# Substitutions in a nanobody against ribosomal RNA small subunit methyltransferase D

The starting design is a nanobody that lies side-on against ribosomal RNA small subunit methyltransferase D from Chromatiales, using its framework as well as its CDRs. All structures and binding outcomes here are computational predictions, and none comes from an assay.

Target sequence: MPSTPKGRSPARGEQVRIIGGEWRSRRLRFPPARDLRPTPDRVRETLFNWLGQDLAGWRVLDLFAGSGVLGIEALSRGAAWVGFVERSARVARSLEENLARLDAPAERFTIWAMNARHWWSSPPQRFEGPIDLVFLDPPFRQPELLQEALDALAEAPWLAEDARVFVEGGAPESLRLPERFVVSRETRAGESRSLLLDRAG

Starting design: QWQLVESGGGLVQAGGSLRLSCTASGFTFNTRAFGWYRQTAGNEREWVAFINSRGNTIYADSVKGRFTISRDNAKNTVYLQMNSLKPEDTAVYYCAAFVTGPRGKVHWGQGTPVTVSS

A model of the two together, with the target as the first chain:
């Protein structure tokens, strides 16, 4: 056994690496969970190629954070701030631990252990300014939640007028896009359908 | 250049009302979202109400049903009607204008003090 038991390997834990930016190649750890699936490397690479290599100045919301890999990738690429919403306190604590291991400055992120519906209905009081980019990584088997989120985002006063929205995998063919959003990019990986949405001008 | 000027603050008894105004100049008003924030000494600013360019609004839980944000695009002015005021509403109130775009920026007014006495 290693002499460092506090470094116990999470034999069933999930690991994912950061693809680009300041923390490129660093690995994230998170506990196993039935609905916790990190976005595949290829999908993340494609998304951030679409968004560009430098997100300086962007305020980002990872509304169904899970592992937080999308939000952490955005931080690594220079996002000014990322908000992470995750309803599981255990998963949120793991996300906080990952950010601490990366030495992420506390002022560049906020983690809220709360329900996403509650967040968009009544954003926490310390939230500053409009959001430029939203990641929607809905739980499997909850396409109604994705639809609710999109409908709320279409009219949200806290969403920037030129904001972009990324729907990660699981976008059903029946998904009804609000009039204020248009698909600017789309990719598929197996059954996963991911969309980058822009605001209609 | 770009300016936001708040007015309407002051001293009021608990249960009373105030109407804050924020007049903008030096930039296009109609395409911007605005917000009211407040700050007590030694604390970070907290949002109170937002209004977007289409007139949609959202309020902090602590003020829902008591405060109303509105805008008059013809006068380049955003308002905050504050009713049923409580001592806990005592703060400096700031108007904020949000720049749309990939490098969003918040422009702040100078602030207007509101004191609610019991």
């Amino acid at each position: 056994m290693p002499s460092t038991p506090k470094g116990r390997s999470p034999a069933r834990g999930e690991q994912v690496r950061i693809i680009g930016g300041e923390w490129r190649s660093r690995r994230l750890r998170f506990p196993p969970a039935r609905d916790l699936r990190p976005t595949p490397d290829r999908v993340r690479e494609t998304l951030f190629n679409w968004l560009g290599q430098d997100l300086a100045g962007w305020r980002v919301l990872d509304l169904f954070a899970g592992s937080g890999v999308l939000g952490i990738e955005a931080l690594s690429r220079g996002a000014a701030w990322v908000g992470f919403v995750e309803r599981s306190a255990r998963v949120a604590r793991s996300l906080e631990e990952n950010l601490a291991r990366l030495d992420a400055p506390a002022e560049r992120f906020t983690i809220w252990a709360m329900n996403a519906r509650h967040w968009w209905s009544s954003p926490p009081q310390r939230f500053e300014g409009p959001i430029d980019l939203v990641f929607l990584d809905p739980p499997f088997r909850q396409p109604e939640l994705l639809q609710e989120a999109l409908d709320a985002l279409a009219e949200a006063p806290w969403l920037a007028e030129d904001a972009r929205v990324f729907v990660e995998g699981g976008a059903p063919e029946s998904l009804r896009l609000p009039e204020r959003f248009v698909v600017s990019r789309e990719t598929r990986a197996g059954e996963s359908r991911s969309l980058l949405l822009d605001r209609a001008g | 250049q770009w300016q936001l000027v708040e007015s309407g603050g002051g001293l009021v008894q608990a249960g009373g009302s105030l109407r804050l105004s924020c007049t903008a100049s030096g930039f296009t008003f109609n395409t911007r979202a605005f917000g009211w924030y407040r700050q007590t000494a030694g604390n970070e600013r907290e949002w109170v109400a937002f209004i977007n360019s289409r007139g949609n609004t959202i309020y902090a839980d602590s003020v829902k049903g008591r405060f109303t944000i509105s805008r008059d695009n013809a006068k380049n002015t955003v308002y905050l009607q504050m009713n049923s005021l409580k001592p806990e509403d005592t703060a400096v109130y700031y108007c904020a204008a949000f720049v749309t775009g990939p490098r969003g920026k918040v422009h702040w007014g100078q602030g207007t003090p509101v004191t609610v006495s019991s």

Numbering runs sequentially along each chain, with no antibody scheme. The framework meets the target loop from S122 to P130, where binder W47 rests against P123, Q125 and F127 and hydrogen-bonds to the backbone. CDR2 covers a second target stretch, around E155, P157, W158 and E161. CDR3 reaches from target G129 and P130 across to W58 and D162.

Each candidate is built on the best design so far, the parent, and compared with it.

## T57V and F98W

Swapping in T57V and F98W is predicted to make the nanobody a stronger binder. Binder position 57 only grazes target P157, as either threonine or valine. In CDR3, tryptophan lies on target G129 and P130 just as phenylalanine did. Glycine and proline offer a good surface for an aromatic ring, and the broader indole may cover it better, but neither substitution is tested alone. Both are carried forward.

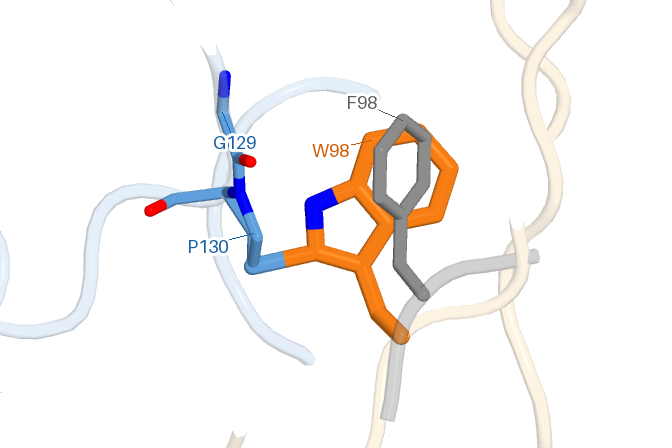
F98W beside target G129 and P130, with the old side chain in gray, the new one in orange and target residues in blue. Each close-up shows one of several predicted models, with close polar atoms joined by dashes; the discussion ignores those that don't recur across predictions.

## S53Y

The model suggests that S53Y leaves affinity far lower than before. In the parent, this CDR2 serine hydrogen-bonds to target E161 through both side chain and backbone. With tyrosine, the nanobody cannot be placed reliably, so there are no new contacts to read. The ring may simply be too bulky for the space beside the glutamate. The parent stays.

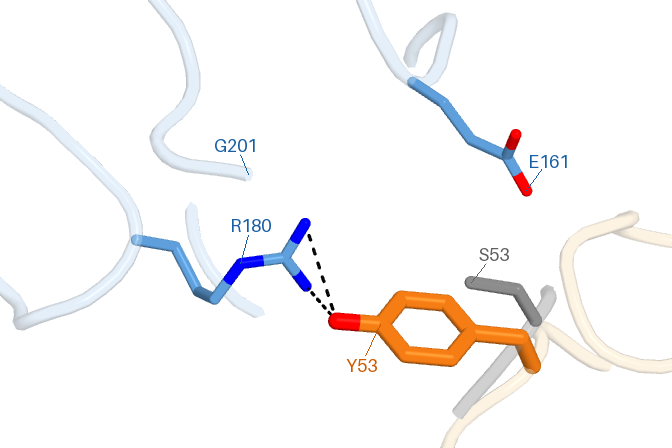
S53Y with target E161, R180 and G201.

## A33K and W98F

Under A33K and W98F, the interface is expected to become much weaker. Binder A33, in CDR1, sits at the edge of target P157 and E161, while W98 covers target G129 and P130. The candidate has no dependable pose. Since the starting design docks with phenylalanine at 98, I suspect the long, charged lysine in a spot suited to alanine, though the two effects cannot be separated. Neither substitution is kept.

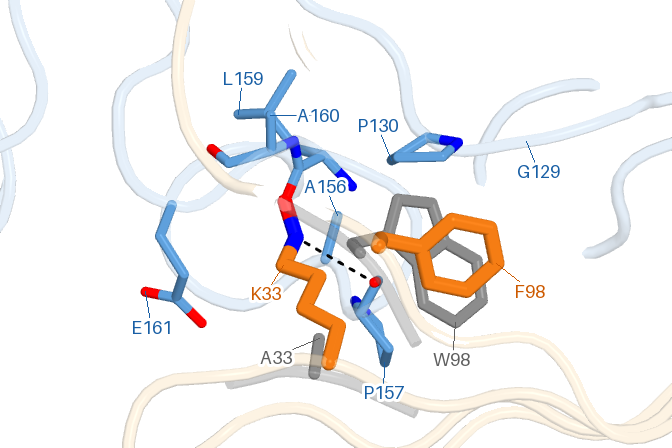
A33K and W98F with target residues including G129, P130, P157 and E161.

## N52G

As a result of N52G, predicted affinity is gained. The CDR2 asparagine rests on target P157, whereas glycine hardly reaches it. Binder S53 also loses its backbone hydrogen bond to target E161, and binder S62 its bond to target Q125, so the contacts do not explain the gain. Glycine may relieve crowding or spare an amide the cost of burial against proline. This candidate becomes the parent.

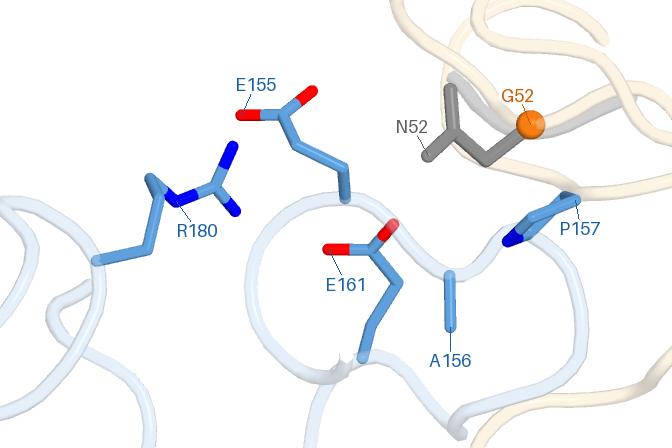
N52G with target P157 and nearby E155, A156, E161 and R180.

## S53K and R54Q

The S53K and R54Q variant is predicted to bind more weakly than the parent. Lysine lies against target E161 without the serine's hydrogen bond, and forms no salt bridge despite its charge. Glutamine stays against target R180 and removes a like-charge pairing there, but gives up the arginine's salt bridge to target E155. Elsewhere, binder Y37 loses its bond to the target E128 backbone, and binder R103 leaves target G57. Either substitution could be responsible, and both are dropped.

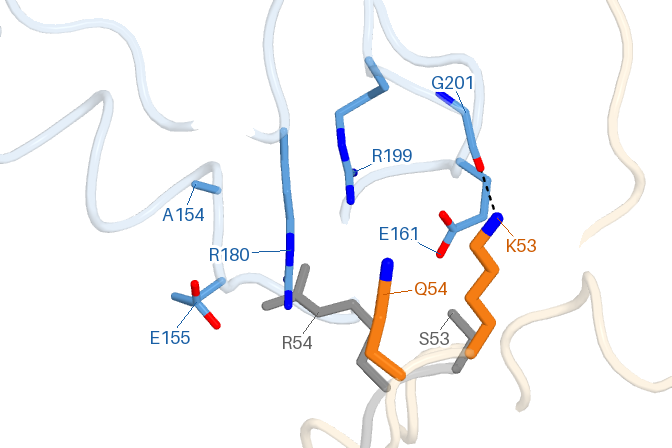
S53K and R54Q with target residues including E155, E161 and R180.

## G52M and N56Y

Introducing G52M and N56Y is predicted to leave a far weaker binder. In the parent, G52 just brushes target P157 and N56 hydrogen-bonds to the backbone of target E155. With both side chains enlarged, no trustworthy pose emerges. CDR2 may lie too close to the target to take the added bulk, although the pair does not tell us which position matters more. The parent is unchanged.

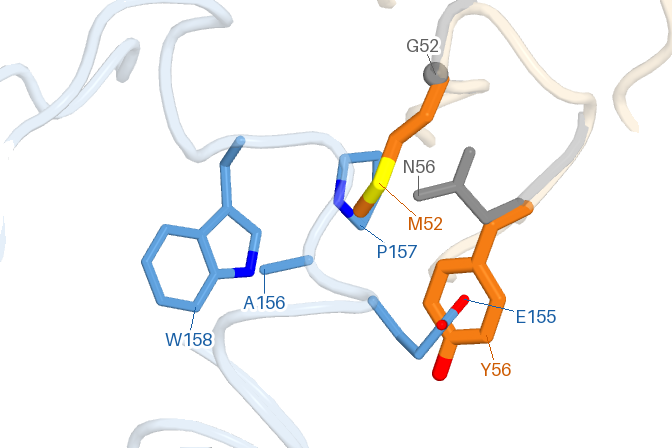
G52M and N56Y laid onto the parent's pose, beside target E155, A156, P157 and W158.

## N56H

The model suggests that N56H lowers affinity. Histidine leans on target E155 but does not reproduce the asparagine's hydrogen bond to its backbone. Binder R54 gains a salt bridge to target E179 and binder W98 a bond to the target G129 backbone, while binder Y37 loses its bond to target E128. The gains apparently fall short, perhaps because a compact amide meets the main chain at an angle the ring cannot match. Asparagine stays.

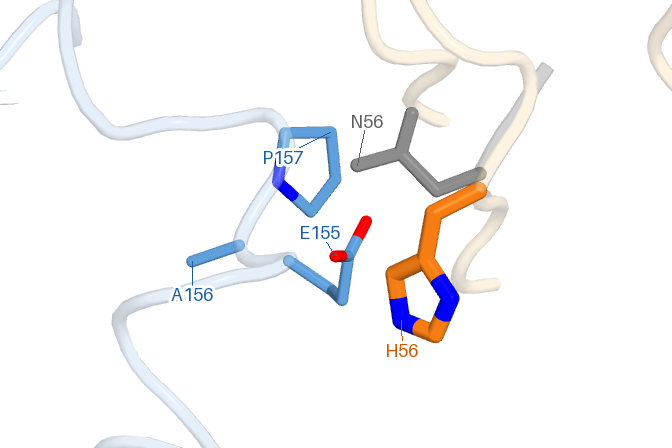
N56H with target E155, A156 and P157.

## G101Q

Under G101Q, the modelled interface becomes stronger. The CDR3 glycine only skims target D162, and glutamine makes no lasting contact at all. The interesting change is at binder R103, which leaves target G57, settles against D132 in a salt bridge and hydrogen-bonds to the D162 backbone. Binder Y37 loses its bond to target E128.

My inference is that replacing a flexible glycine favors a loop shape that points the arginine into this acidic patch. G101Q joins the parent.

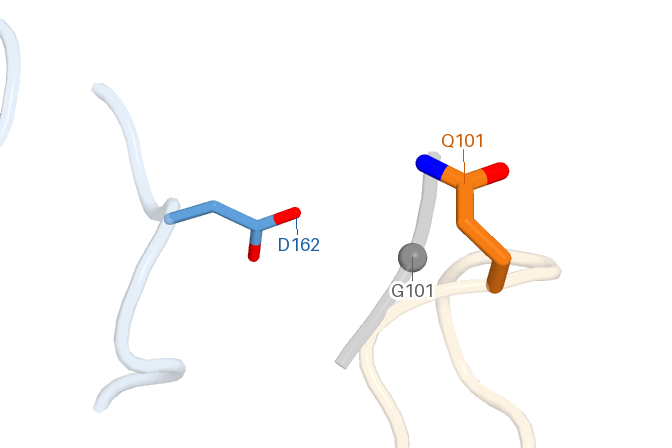
G101Q with target D162.

## N56W

With N56W, a great deal of predicted affinity is lost. Tryptophan lies against target E155 and even hydrogen-bonds to it, but the asparagine's bond to the backbone is gone. As with histidine, touching the glutamate seems a poor substitute for engaging its main chain, and the larger ring may add crowding. The substitution is not kept.

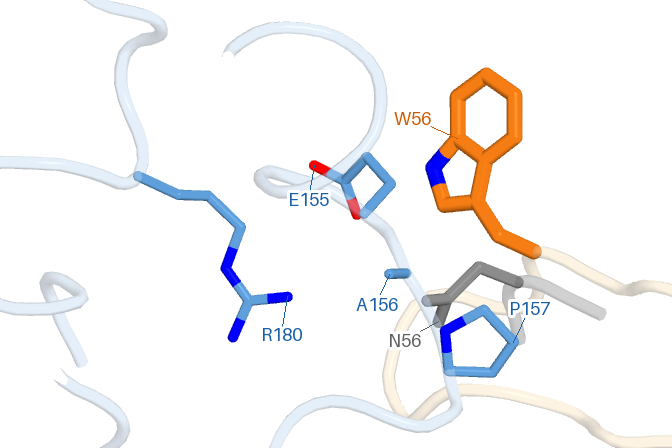
N56W with target E155, A156, P157 and R180.

## V106F

The V106F variant is expected to bind more weakly than the parent. The CDR3 valine makes only glancing contact with target G129 and P130, while phenylalanine presses against both and reaches E128. That added contact does not account for a loss. Possibly a second ring is awkward on a surface that binder W98 already covers. Valine stays.

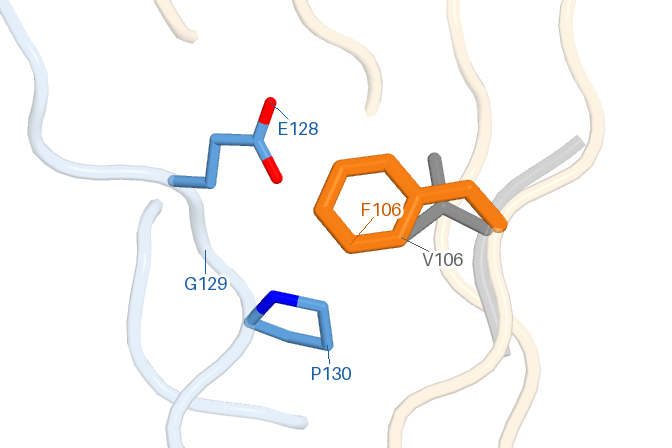
V106F with target E128, G129 and P130.

## G104Y

Swapping in G104Y is predicted to make a much weaker binder. The glycine's backbone hydrogen-bonds to target D132. Tyrosine spreads over target R59, P130 and D132, but that bond disappears, as does the one from binder R103 to the target D162 backbone. The loop probably needs glycine's small size or backbone freedom to approach the aspartates closely. The parent keeps G104.

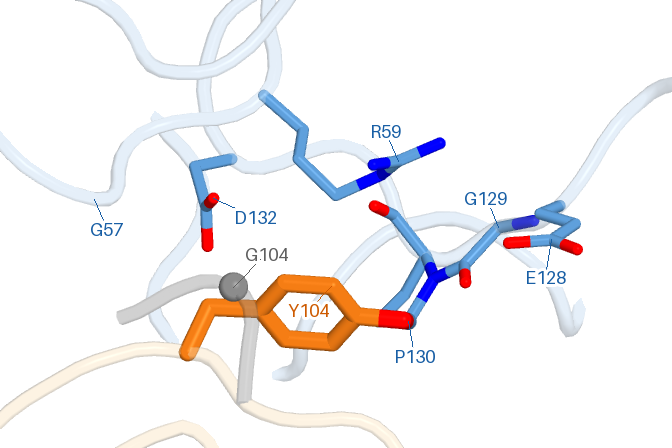
G104Y with target residues including R59, P130 and D132.

## V57L and R103N

The model suggests that V57L and R103N together leave affinity far lower. Binder V57 is marginal to the interface, near target P157. Binder R103, by contrast, lies against target W58 and forms salt bridges with D132 and D162. The candidate finds no convincing pose. A short, neutral asparagine could hardly do the arginine's job, which makes it the likelier cause, but this pair alone cannot prove that. Neither is carried forward.

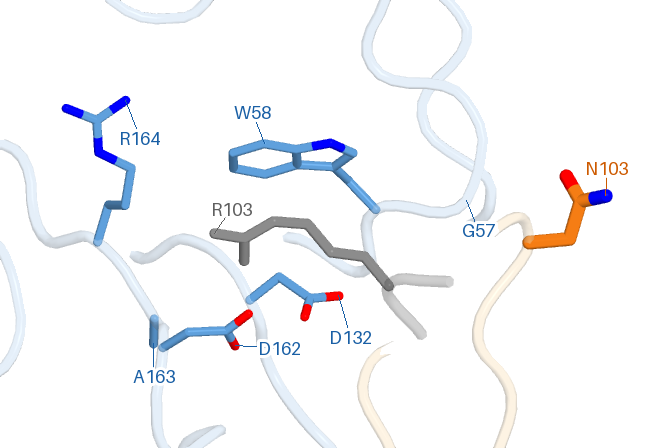
R103N laid onto the parent's pose, with target residues including W58, D132 and D162.

## T31I

Under T31I, the computed interface becomes much weaker. The CDR1 threonine is only just in reach of target E161, and isoleucine holds no steady contact. Binder R32 gains a salt bridge to target D162 and binder N56 meets target P157, but the framework loosens: E46 comes off target Q125, and W47 loses both packing and a hydrogen bond at target P123. That loosening may be the cost, though the local contacts do not show how it arises. Threonine stays.

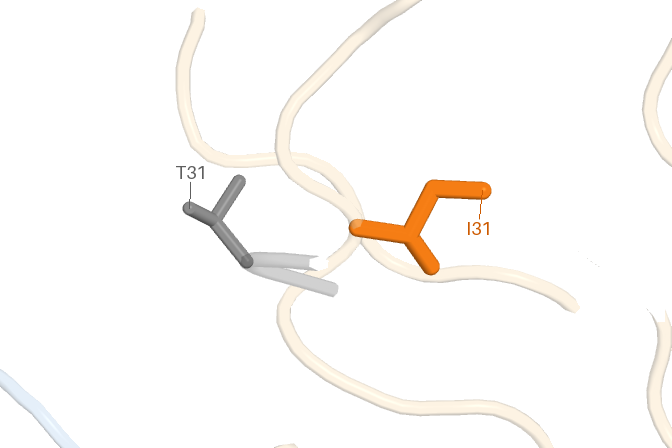
T31I with the parent laid onto the candidate's pose and no target residue close enough to draw.

## N56D

As a result of N56D, predicted affinity falls sharply. Aspartate is about the size of asparagine, but its charged side chain cannot donate a hydrogen bond and may be repelled by target E155. It loses the bond to that residue's backbone and rests on target P157, and the pose shifts. Binder F50 picks up target P130, and binder I58 picks up target F127 and W158, while binder E46 and W47 lose their holds on target Q125 and P123, respectively. Size alone therefore seems insufficient at position 56, and the parent stands.

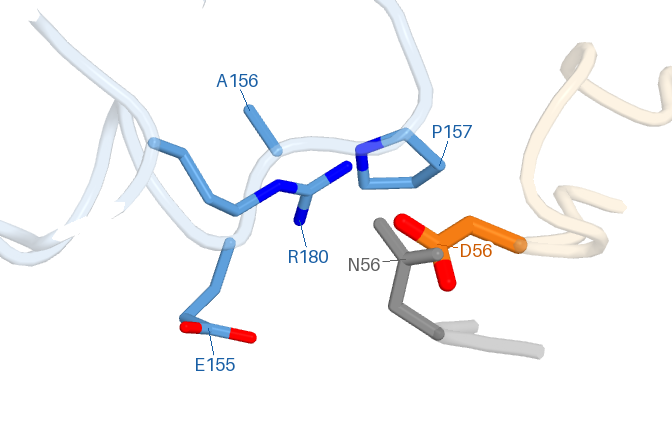
N56D with target E155, A156, P157 and R180.

## R103N

The R103N variant is predicted to bind far more weakly than the parent. The arginine's salt bridges to target D132 and D162, its bond to the D162 backbone and its packing against target W58 all vanish, leaving asparagine faintly in touch with target G57. Binder G104 also loses its bond to target D132, and binder W47 its contact with target F127. This substitution is thus enough for a large predicted loss without V57L, probably because the acidic patch calls for both reach and positive charge. Arginine stays.

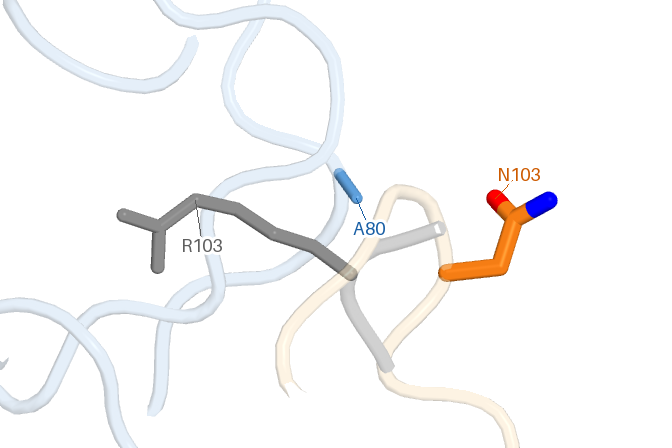
R103N with the parent laid onto the candidate's pose and target A80 drawn.

## I58N

Introducing I58N is expected to leave a far weaker binder. The CDR2 isoleucine sits against target P123 and P157, bridging the two main target loops with a nonpolar side chain. With asparagine, the model settles on no reliable pose. A polar amide is presumably a poor partner for those proline rings, and the parent retains isoleucine.

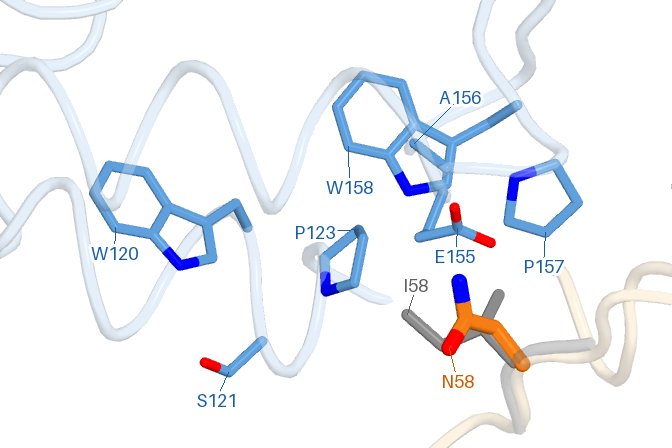
I58N laid onto the parent's pose, with target residues including P123, P157 and W158.

## S53N

The model suggests that S53N leaves affinity about where it was. The serine's hydrogen bond to target E161 gives way to a light touch from asparagine, so that bond appears dispensable. Alongside tyrosine and the paired lysine substitution, this suggests that modest size matters more here than a particular bond. With no clear gain, the parent keeps serine.

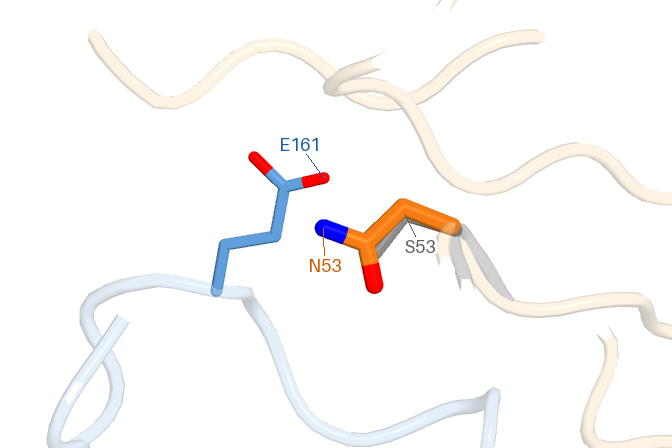
S53N with target E161.

## The final design

The best design of the series carries T57V, F98W, N52G and G101Q. It is predicted to bind far better than the starting design, and its interface is modelled with confidence.

Final sequence: QWQLVESGGGLVQAGGSLRLSCTASGFTFNTRAFGWYRQTAGNEREWVAFIGSRGNVIYADSVKGRFTISRDNAKNTVYLQMNSLKPEDTAVYYCAAWVTQPRGKVHWGQGTPVTVSS

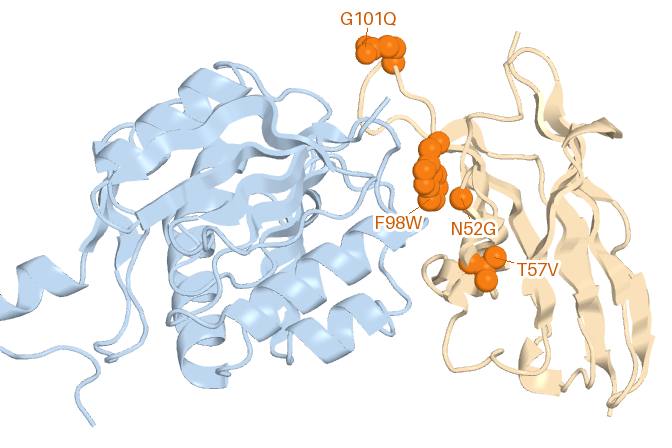
The whole final complex, with the target in pale blue, the binder in pale orange and side chains that differ from the start as orange spheres.

## What this target wants from a binder

The predictions favor aromatic and aliphatic side chains over the target's proline-rich loops. Binder W47 holds the target stretch from P123 to F127, F50 meets target F127, P157 and W158, and W98 covers target G129, P130 and W158. Binder I58, between target P123 and P157, appears to need a nonpolar side chain. W47 and F50 are never varied, so their importance is inferred from contacts, as is that of the salt bridges from binder E44 and R45 to target R126 and E128.

Around this core, the predictions favor specific polar anchors: asparagine at binder 56 for the target E155 backbone, arginine at 103 for target D132 and D162, and glycine at 104 to bring the main chain up to target D132. They also prefer glycine to asparagine at binder 52, and glutamine to glycine at 101, probably for reasons of fit and loop shape.

They disfavor large side chains at binder 53, rings or a negative charge at 56, aromatics at 104 and 106, and isoleucine at 31. Bulk at 33 and 52 is suspect too, though seen only in paired substitutions. On this surface, extra packing tends not to repay the loss of a well-placed backbone hydrogen bond.